Editing an antibody Fv against a GreA/GreB C-terminal domain protein

The target is the transcription elongation factor GreA/GreB C-terminal domain-containing protein from Candidatus Buchananbacteria.

Target sequence: MFNKSNKINIGDKVLVVVNGEAQELEIVDSPVGDPKKSKISFLTPLAQAILGKGYPSRVTVKLPNGNNLECQLIKPILT

Starting heavy and light chains, each numbered sequentially: VH: EVQLVQSGPELKKPGASVKVSCKASGYTFTDDPMNWVRQAPGQGLEWMGWINPDTGKTTYADDFKGRFVFSLDTSVSTAYLQISSLKAEDTAVYYCERDSRSSNWGQGTLVTVSS VL: DIQVTQSPSSLSASVGDRVTITCITSTDTIWKINWYQQKPGKVPKLLISGTSVLQPGVPSRFSGSGSGTDFTLTISSLQPEDVATYYCLQKGQRFDTFGQGTKVEIK

The predicted pose of the binder on its target:
Amino acid sequence: MFNKSNKINIGDKVLVVVNGEAQELEIVDSPVGDPKKSKISFLTPLAQAILGKGYPSRVTVKLPNGNNLECQLIKPILT
Amino acid sequence: EVQLVQSGPELKKPGASVKVSCKASGYTFTDDPMNWVRQAPGQGLEWMGWINPDTGKTTYADDFKGRFVFSLDTSVSTAYLQISSLKAEDTAVYYCERDSRSSNWGQGTLVTVSS
Amino acid sequence: DIQVTQSPSSLSASVGDRVTITCITSTDTIWKINWYQQKPGKVPKLLISGTSVLQPGVPSRFSGSGSGTDFTLTISSLQPEDVATYYCLQKGQRFDTFGQGTKVEIK
């Protein structure tokens, strides 16, 4: 399947920087992620903030407790 | 039904070694990480680290780098914890735990180290 | 290195009381918290995964919430069978970290 979108979707693998640490993450459609497999639930505040964004970009994730989390979207991870 | 069956209790002297086994059944062994968890008598749970049963890669918490070695034998779906140069403070119950959404625990293996 | 602090370390409450246990992580985390119950002489049992997802067979009086660094386990109406030590576990890509535990007693 050809995908012309430069936007993050569920199922995508991405390279991001969160709290100064680079991470490879896969966004999954489960309510529970799997950190040791680098799978983050689409329901998390981080996933919700980056879904639909393009590359590169900077996203501020607003957490329910009022704090902010800074995330830099670097590039897609291609298989 | 997922089961993790651990080897029986061990009584050891300081300086000896012990190898605890954890035999898994009821799921595809290579699908999920295997954690090891220590609980000294009357104390809380300590996460020791994990082994990736698909790649064999190990990760140890800082306090468990050195004398603690995780390994596995995928042909018999079994994970192992080996502790060398045993010390009295190694006396504890050692659990294997399948790192999955359902979280399955072995029954624990008491290792007692005394002179 | 992530530190996880549970509070209180112990509590005593009456049957029917609302009980809240707090788990604070040392840094903001993108990963979720598990909660475990360990009854005296028993192996630990997962109650809640992903901060708020109740495991099958766990009574609905248990609930979890939180994000960032602040997480809670709530027992809406404490029952005698809830006497146990409760642990939060902060999950990570490489490392997990247990809180020190909260011992819950009746009376």

All structures and effects described here are computed from a structural model, so they are plausible but have not been checked by experiment.

1. The first variant is light W31Y+K91D. Light W31 rests against target L25, P35, S38, K39 and I40, while light K91 sits near the similarly charged target K36. The variant is expected to be a weaker binder than the starting design, and it has no reliable pose. Removing a charge repulsion looks attractive, but any benefit may be outweighed by the smaller ring or the loss of the long lysine side chain.

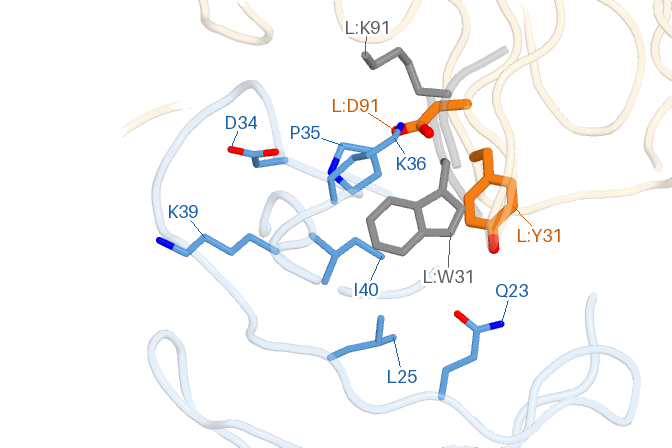
Light W31Y+K91D overlaid on the earlier pose near target L25, P35, K36 and I40, with old side chains gray, new ones orange and target residues blue. These views use one predicted model apiece and draw its polar contacts as dashes; a bond that most other predictions lack is treated as absent in the text.

2. Heavy R101P replaces an arginine that hydrogen-bonds to target S30 and leans on target V32. Predicted binding is about the same, so the starting design stays. Proline keeps the V32 contact without the hydrogen bond, and light K91 now meets target P35. The arginine's polar tip appears dispensable.

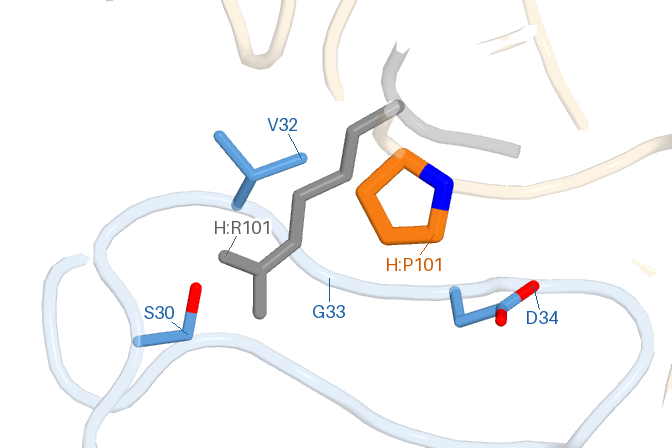
Heavy R101P beside target S30 and V32.

3. In light I30L+R94I, I30 starts against target L25 and L46, and R94 only grazes target K36. A weaker binder is expected. The model cannot place the variant with confidence, and either the reshaped hydrophobic side chain or the lost arginine could be responsible.

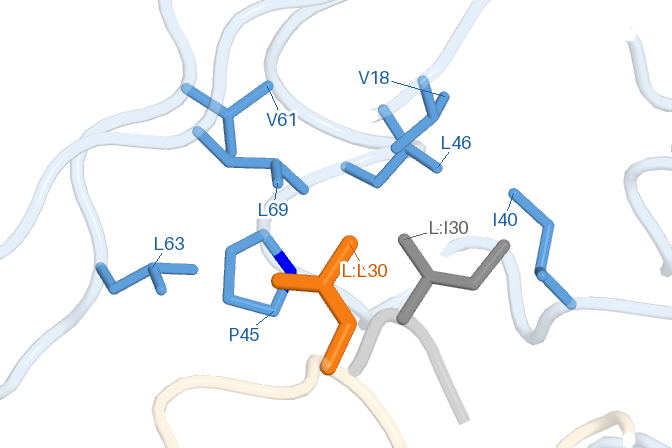
Light I30L among target V18, I40, L46 and L69.

4. Light G50R adds a long, charged side chain where glycine just brushes target V32. This variant is expected to be a weaker binder, with no settled pose. Arginine may crowd the nonpolar valine, or the loop may need glycine's backbone freedom.

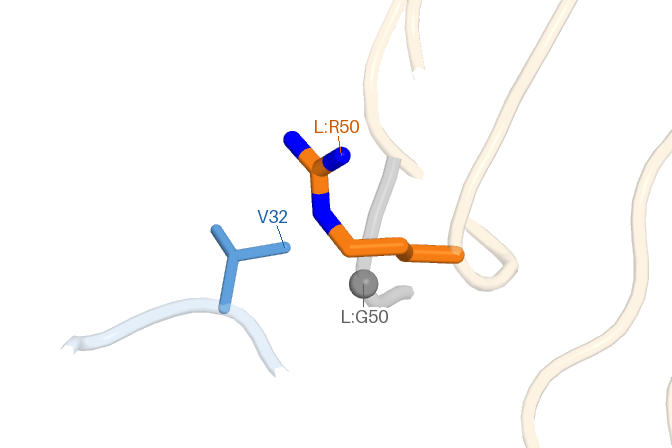
Light G50R next to target V32.

5. Light W31L+K91Y changes the tryptophan spanning target L25, P35 and S38 to I40, along with the lysine near target K36. The prediction is for a weaker binder whose placement is uncertain. Leucine probably covers less of that broad surface, although the tyrosine could also be at fault.

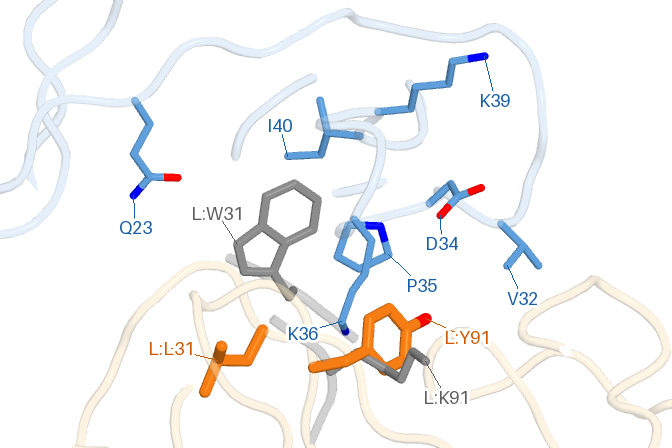
Light W31L+K91Y overlaid on the earlier pose near target P35, K36, K39 and I40.

6. Heavy P33E joins light S49W+K91Y. Heavy P33 lies against target K36, light K91 is near that same lysine, and light S49 skims target V32. Together the edits are expected to give a weaker binder. No dependable pose emerges to explain why, but adding an acid and removing a base around K36 is evidently not enough in this combination.

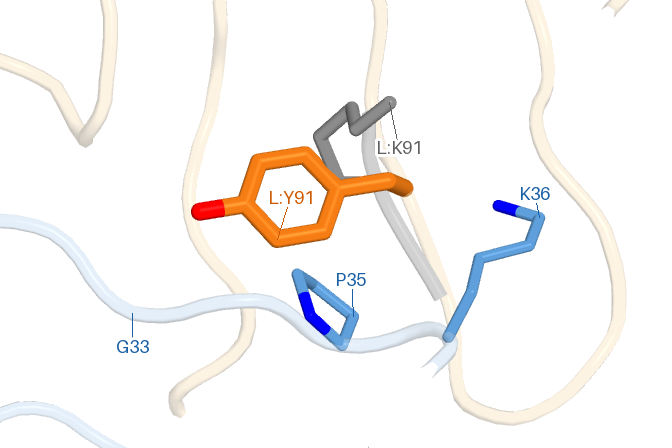
Light K91Y overlaid on the earlier pose beside target G33, P35 and K36.

7. Next comes heavy D32Q with light I30N+G50W. Heavy D32 forms a salt bridge with target K37, light I30 touches target L25 and L46, and light G50 grazes target V32. The variant is expected to be a weaker binder and cannot be positioned reliably. Each edit carries a risk: a lost charge pair, a polar group against leucines, and a bulky ring replacing glycine.

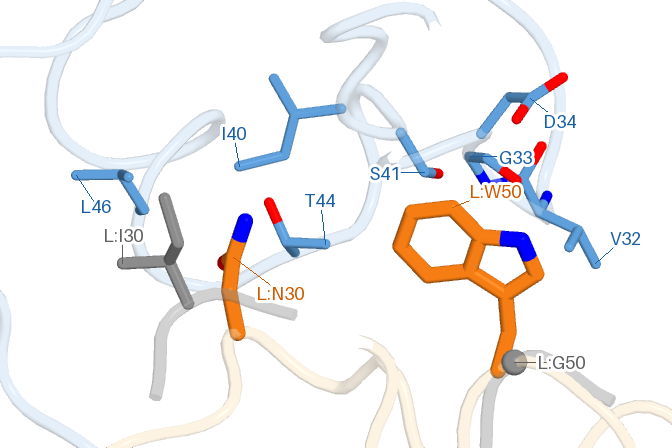
Light I30N+G50W overlaid on the earlier pose near target V32, I40 and L46.

8. Light R94L alters an arginine that has only marginal contact with target K36. It is expected to make a weaker binder, with an uncertain pose. So little contact does not explain the loss; the arginine may instead support its own loop.

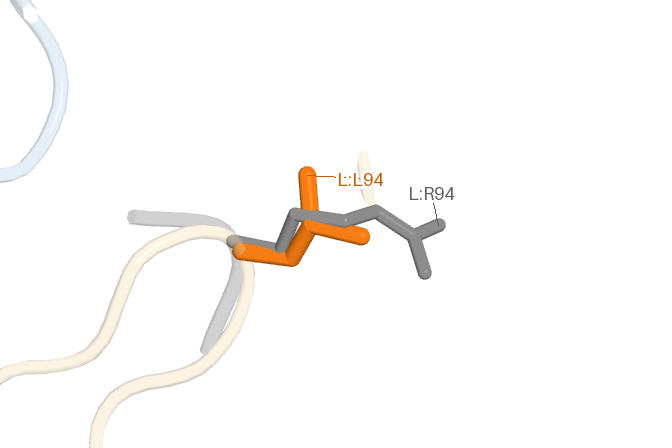
Light R94L overlaid on the earlier pose, with no target residue close enough to draw.

9. Light I30M+G50L+F95H changes the isoleucine on target L25 and L46, the glycine at the edge of target V32, and a phenylalanine that scarcely reaches target K36. The expected result is a weaker binder without a clear pose. The causes cannot be separated, though this again fits a preference for glycine at light position 50.

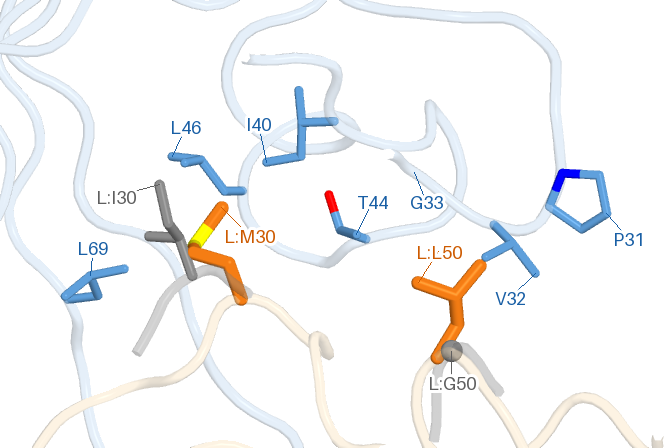
Light I30M+G50L overlaid on the earlier pose near target V32, I40 and L46.

10. Heavy T58P+R101E is combined with light Q93R. Heavy T58 has no consistent target contact, heavy R101 meets target S30 and V32, and light Q93 hydrogen-bonds to target S38. This is expected to be a weaker binder, and its pose is unresolved. Proline might strain the heavy-chain backbone, or either new charge might be poorly placed.

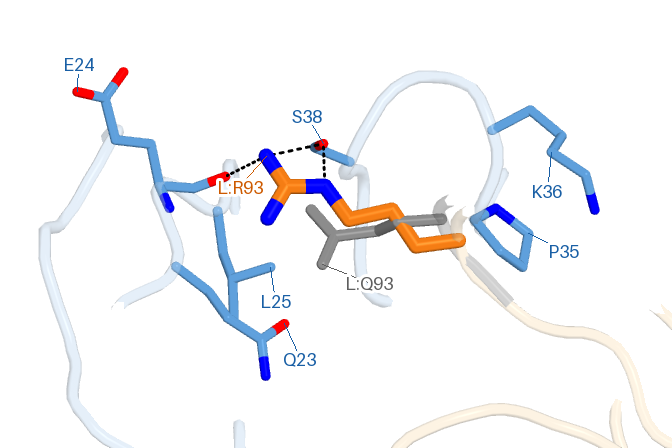
Light Q93R near target E24, K36 and S38.

11. Heavy R101P returns, with light D28F+G92N. Heavy R101 contacts target S30 and V32, light D28 hovers by target N19, N67, N68 and L69, and light G92 makes a backbone hydrogen bond to target K36. The variant is expected to be a stronger binder and becomes the best design so far, carrying all three edits forward. Light F28 nestles against target L63 and L69, light N92 keeps the backbone bond, and heavy P101 stays on V32. Light K91 gains target P35, while heavy D99 loses its salt bridge to K36. A ring suits those leucines better than an acid, but no edit can be credited alone.

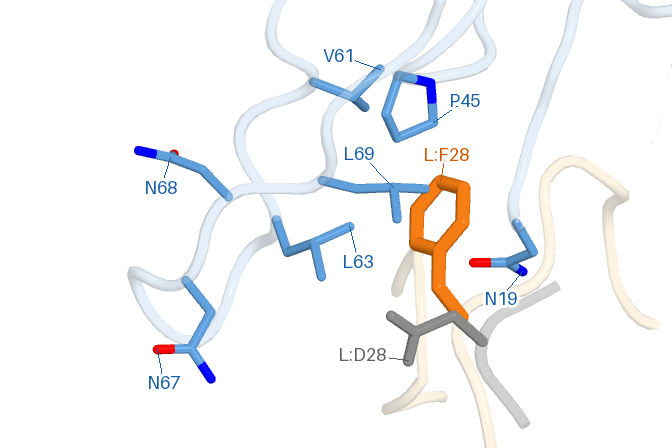
Light D28F beside target V61, L63 and L69.

12. Light N92G+Q93R edits two hydrogen-bonding residues: N92 bonds through its backbone to target K36, and Q93 now bonds to target S38 and the backbone of target E24. Compared with the best design so far, a weaker binder is expected. Only the S38 bond survives, and light I30 loses a contact with target I40. The recovered salt bridge from heavy D99 to K36 apparently does not compensate.

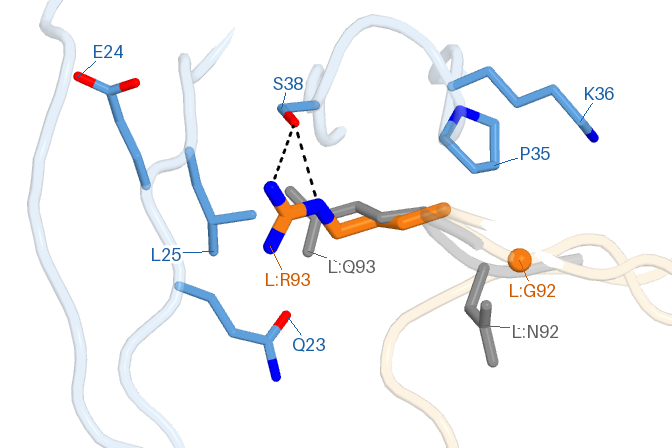
Light N92G+Q93R near target E24, K36 and S38.

13. Light T29V swaps a hydroxyl for a methyl group at a position with no lasting target contact. The variant is expected to be a much stronger binder, and the edit is kept. Valine makes no steady contact either, but its neighbors shift. Light I30 trades target I40 for V18, light W31 hydrogen-bonds to target Q23, and light K32 trades target T44 for V32. Light K91 leaves target P35. The valine probably acts indirectly, by reseating the CDR-L1 loop.

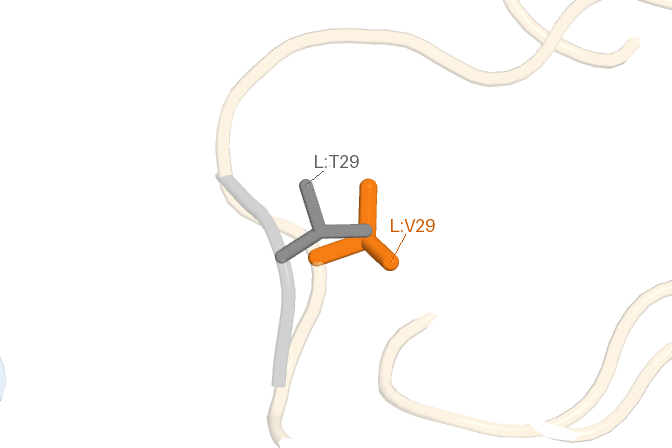
Light T29V, with no target residue within drawing range.

14. Heavy S100N is paired with light F95I. The serine has no regular target contact, and the phenylalanine only skirts target K36. A much weaker binder than the best design so far is expected, with no trustworthy pose. Direct contacts offer no explanation; one or both residues may help organize the CDR3 loops.

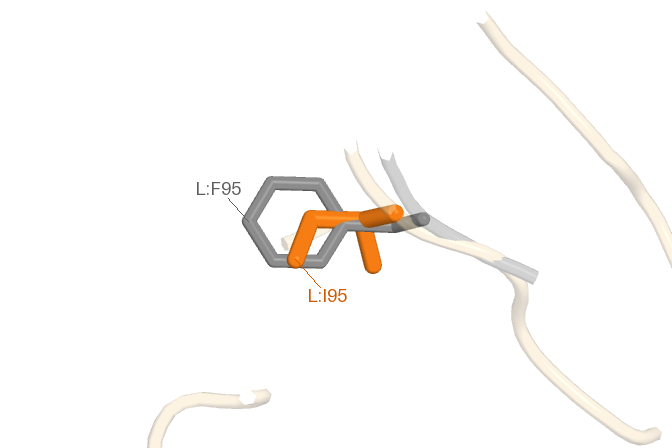
Light F95I, with no target residue near enough to show.

15. Heavy D31S comes with light S49K. Heavy D31 makes a backbone hydrogen bond to target K37, and light S49 rests on target V32. The pair is expected to produce a much weaker binder. The new serine hardly reaches K37, the new lysine stays on V32, and light W31 loses its bond to target Q23. Light F28 and I30 gain contacts, and heavy D32 and D99 are no longer close to the acidic target D34, yet this is not enough. Losing an acid near K37 or placing a charge against valine could explain the drop.

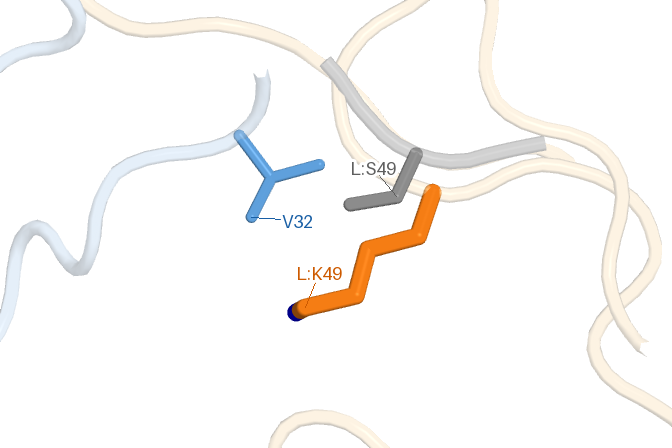
Light S49K beside target V32.

16. In light K32H+Q55L, K32 lies on target V32 and P35 and hydrogen-bonds to the backbone of target G33, while Q55 makes no steady target contact. This variant is expected to be a stronger binder, so both edits enter the best design so far. Light H32 sits against G33 and P35, light L55 remains off the target, and the bond from light W31 to target Q23 disappears. A flat ring may suit this glycine and proline surface, though the leucine could contribute indirectly.

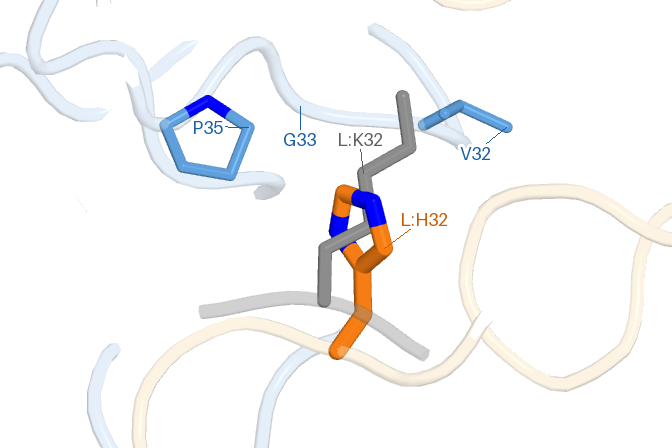
Light K32H beside target V32, G33 and P35.

17. Light F28Y adds a hydroxyl to the ring that now covers target V61, L63, N67, N68 and L69. It is expected to yield a weaker binder. Tyrosine retains L63 and L69 and reaches target P45, but lets go of the other three, while light I30 picks up target L46. The hydroxyl probably displaces the ring within this largely hydrophobic patch.

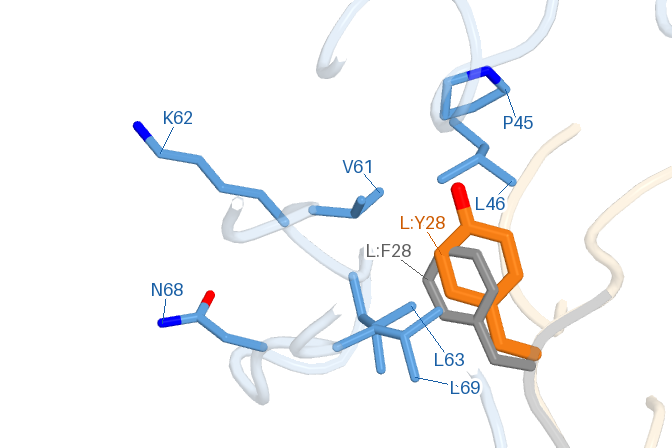
Light F28Y among target P45, V61, L63 and L69.

18. Light W31Y+H32Y replaces the tryptophan on target L25, P35 and S38 to I40, and the histidine on target G33 and P35. Expected binding is essentially unchanged, and neither edit is kept. Light Y31 loses only L25, and light Y32 adds target V32. Light F28 and Q93 gain contacts, but heavy P101 and light S49 leave V32, and light V53 leaves target P31. These changes seem to cancel. Tyrosine is therefore tolerated at position 31 in this setting, so it may not have caused the loss in variant 1.

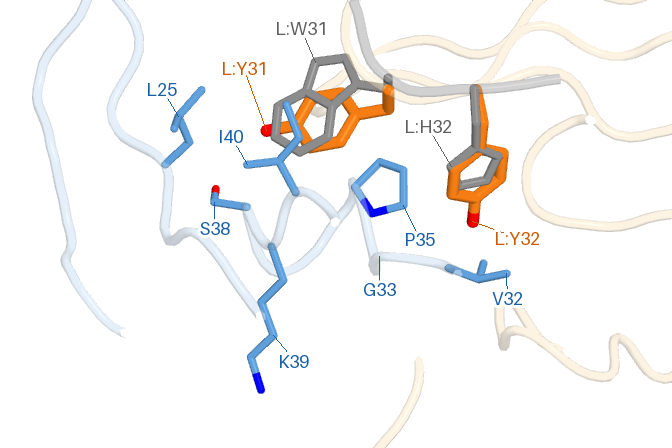
Light W31Y+H32Y near target L25, V32, P35 and I40.

The best design overall is variant 16, carrying heavy R101P and light D28F+T29V+K32H+Q55L+G92N. It has a confidently modelled interface and is expected to be a much stronger binder than the starting design.

Its sequence: VH: EVQLVQSGPELKKPGASVKVSCKASGYTFTDDPMNWVRQAPGQGLEWMGWINPDTGKTTYADDFKGRFVFSLDTSVSTAYLQISSLKAEDTAVYYCERDSPSSNWGQGTLVTVSS VL: DIQVTQSPSSLSASVGDRVTITCITSTFVIWHINWYQQKPGKVPKLLISGTSVLLPGVPSRFSGSGSGTDFTLTISSLQPEDVATYYCLQKNQRFDTFGQGTKVEIK

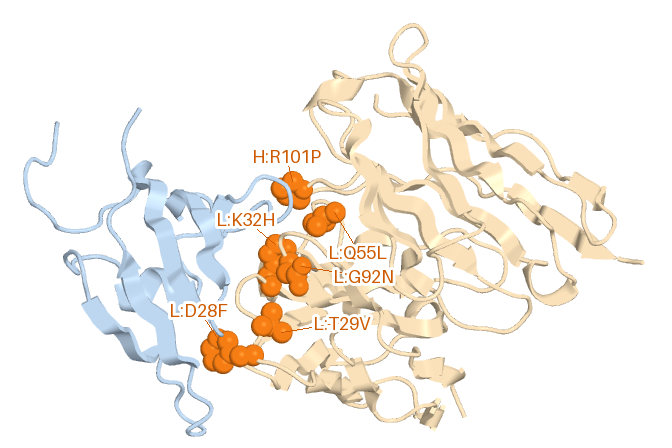
The final complex, with the target pale blue, the binder pale orange and side chains that differ from the start as orange spheres.

Against this target, the predictions favor a largely hydrophobic CDR-L1. That means phenylalanine at light 28 on target V61, L63 and L69, valine at light 29 probably shaping the loop, and isoleucine at light 30 on target V18 and L69. Aromatic rings at light 31 and 32 cover the surface around target P35 and I40, while heavy P101 and light S49 and V53 surround target V32.

The favored polar contacts center on two target lysines. Light D96 pairs with K36, which also rests against heavy P33 and W50 and bonds to the light N92 backbone. Heavy D32 pairs with K37, which also bonds to the heavy D31 backbone. Light Q93 adds hydrogen bonds to target E24 and S38.

The predictions argue against a hydroxyl on the ring at light 28, bulk at light 50, and aliphatic replacements for light R94. Every variant that changes light I30, K91, Q93 or F95 is also expected to be a weaker binder, although those edits never appear alone.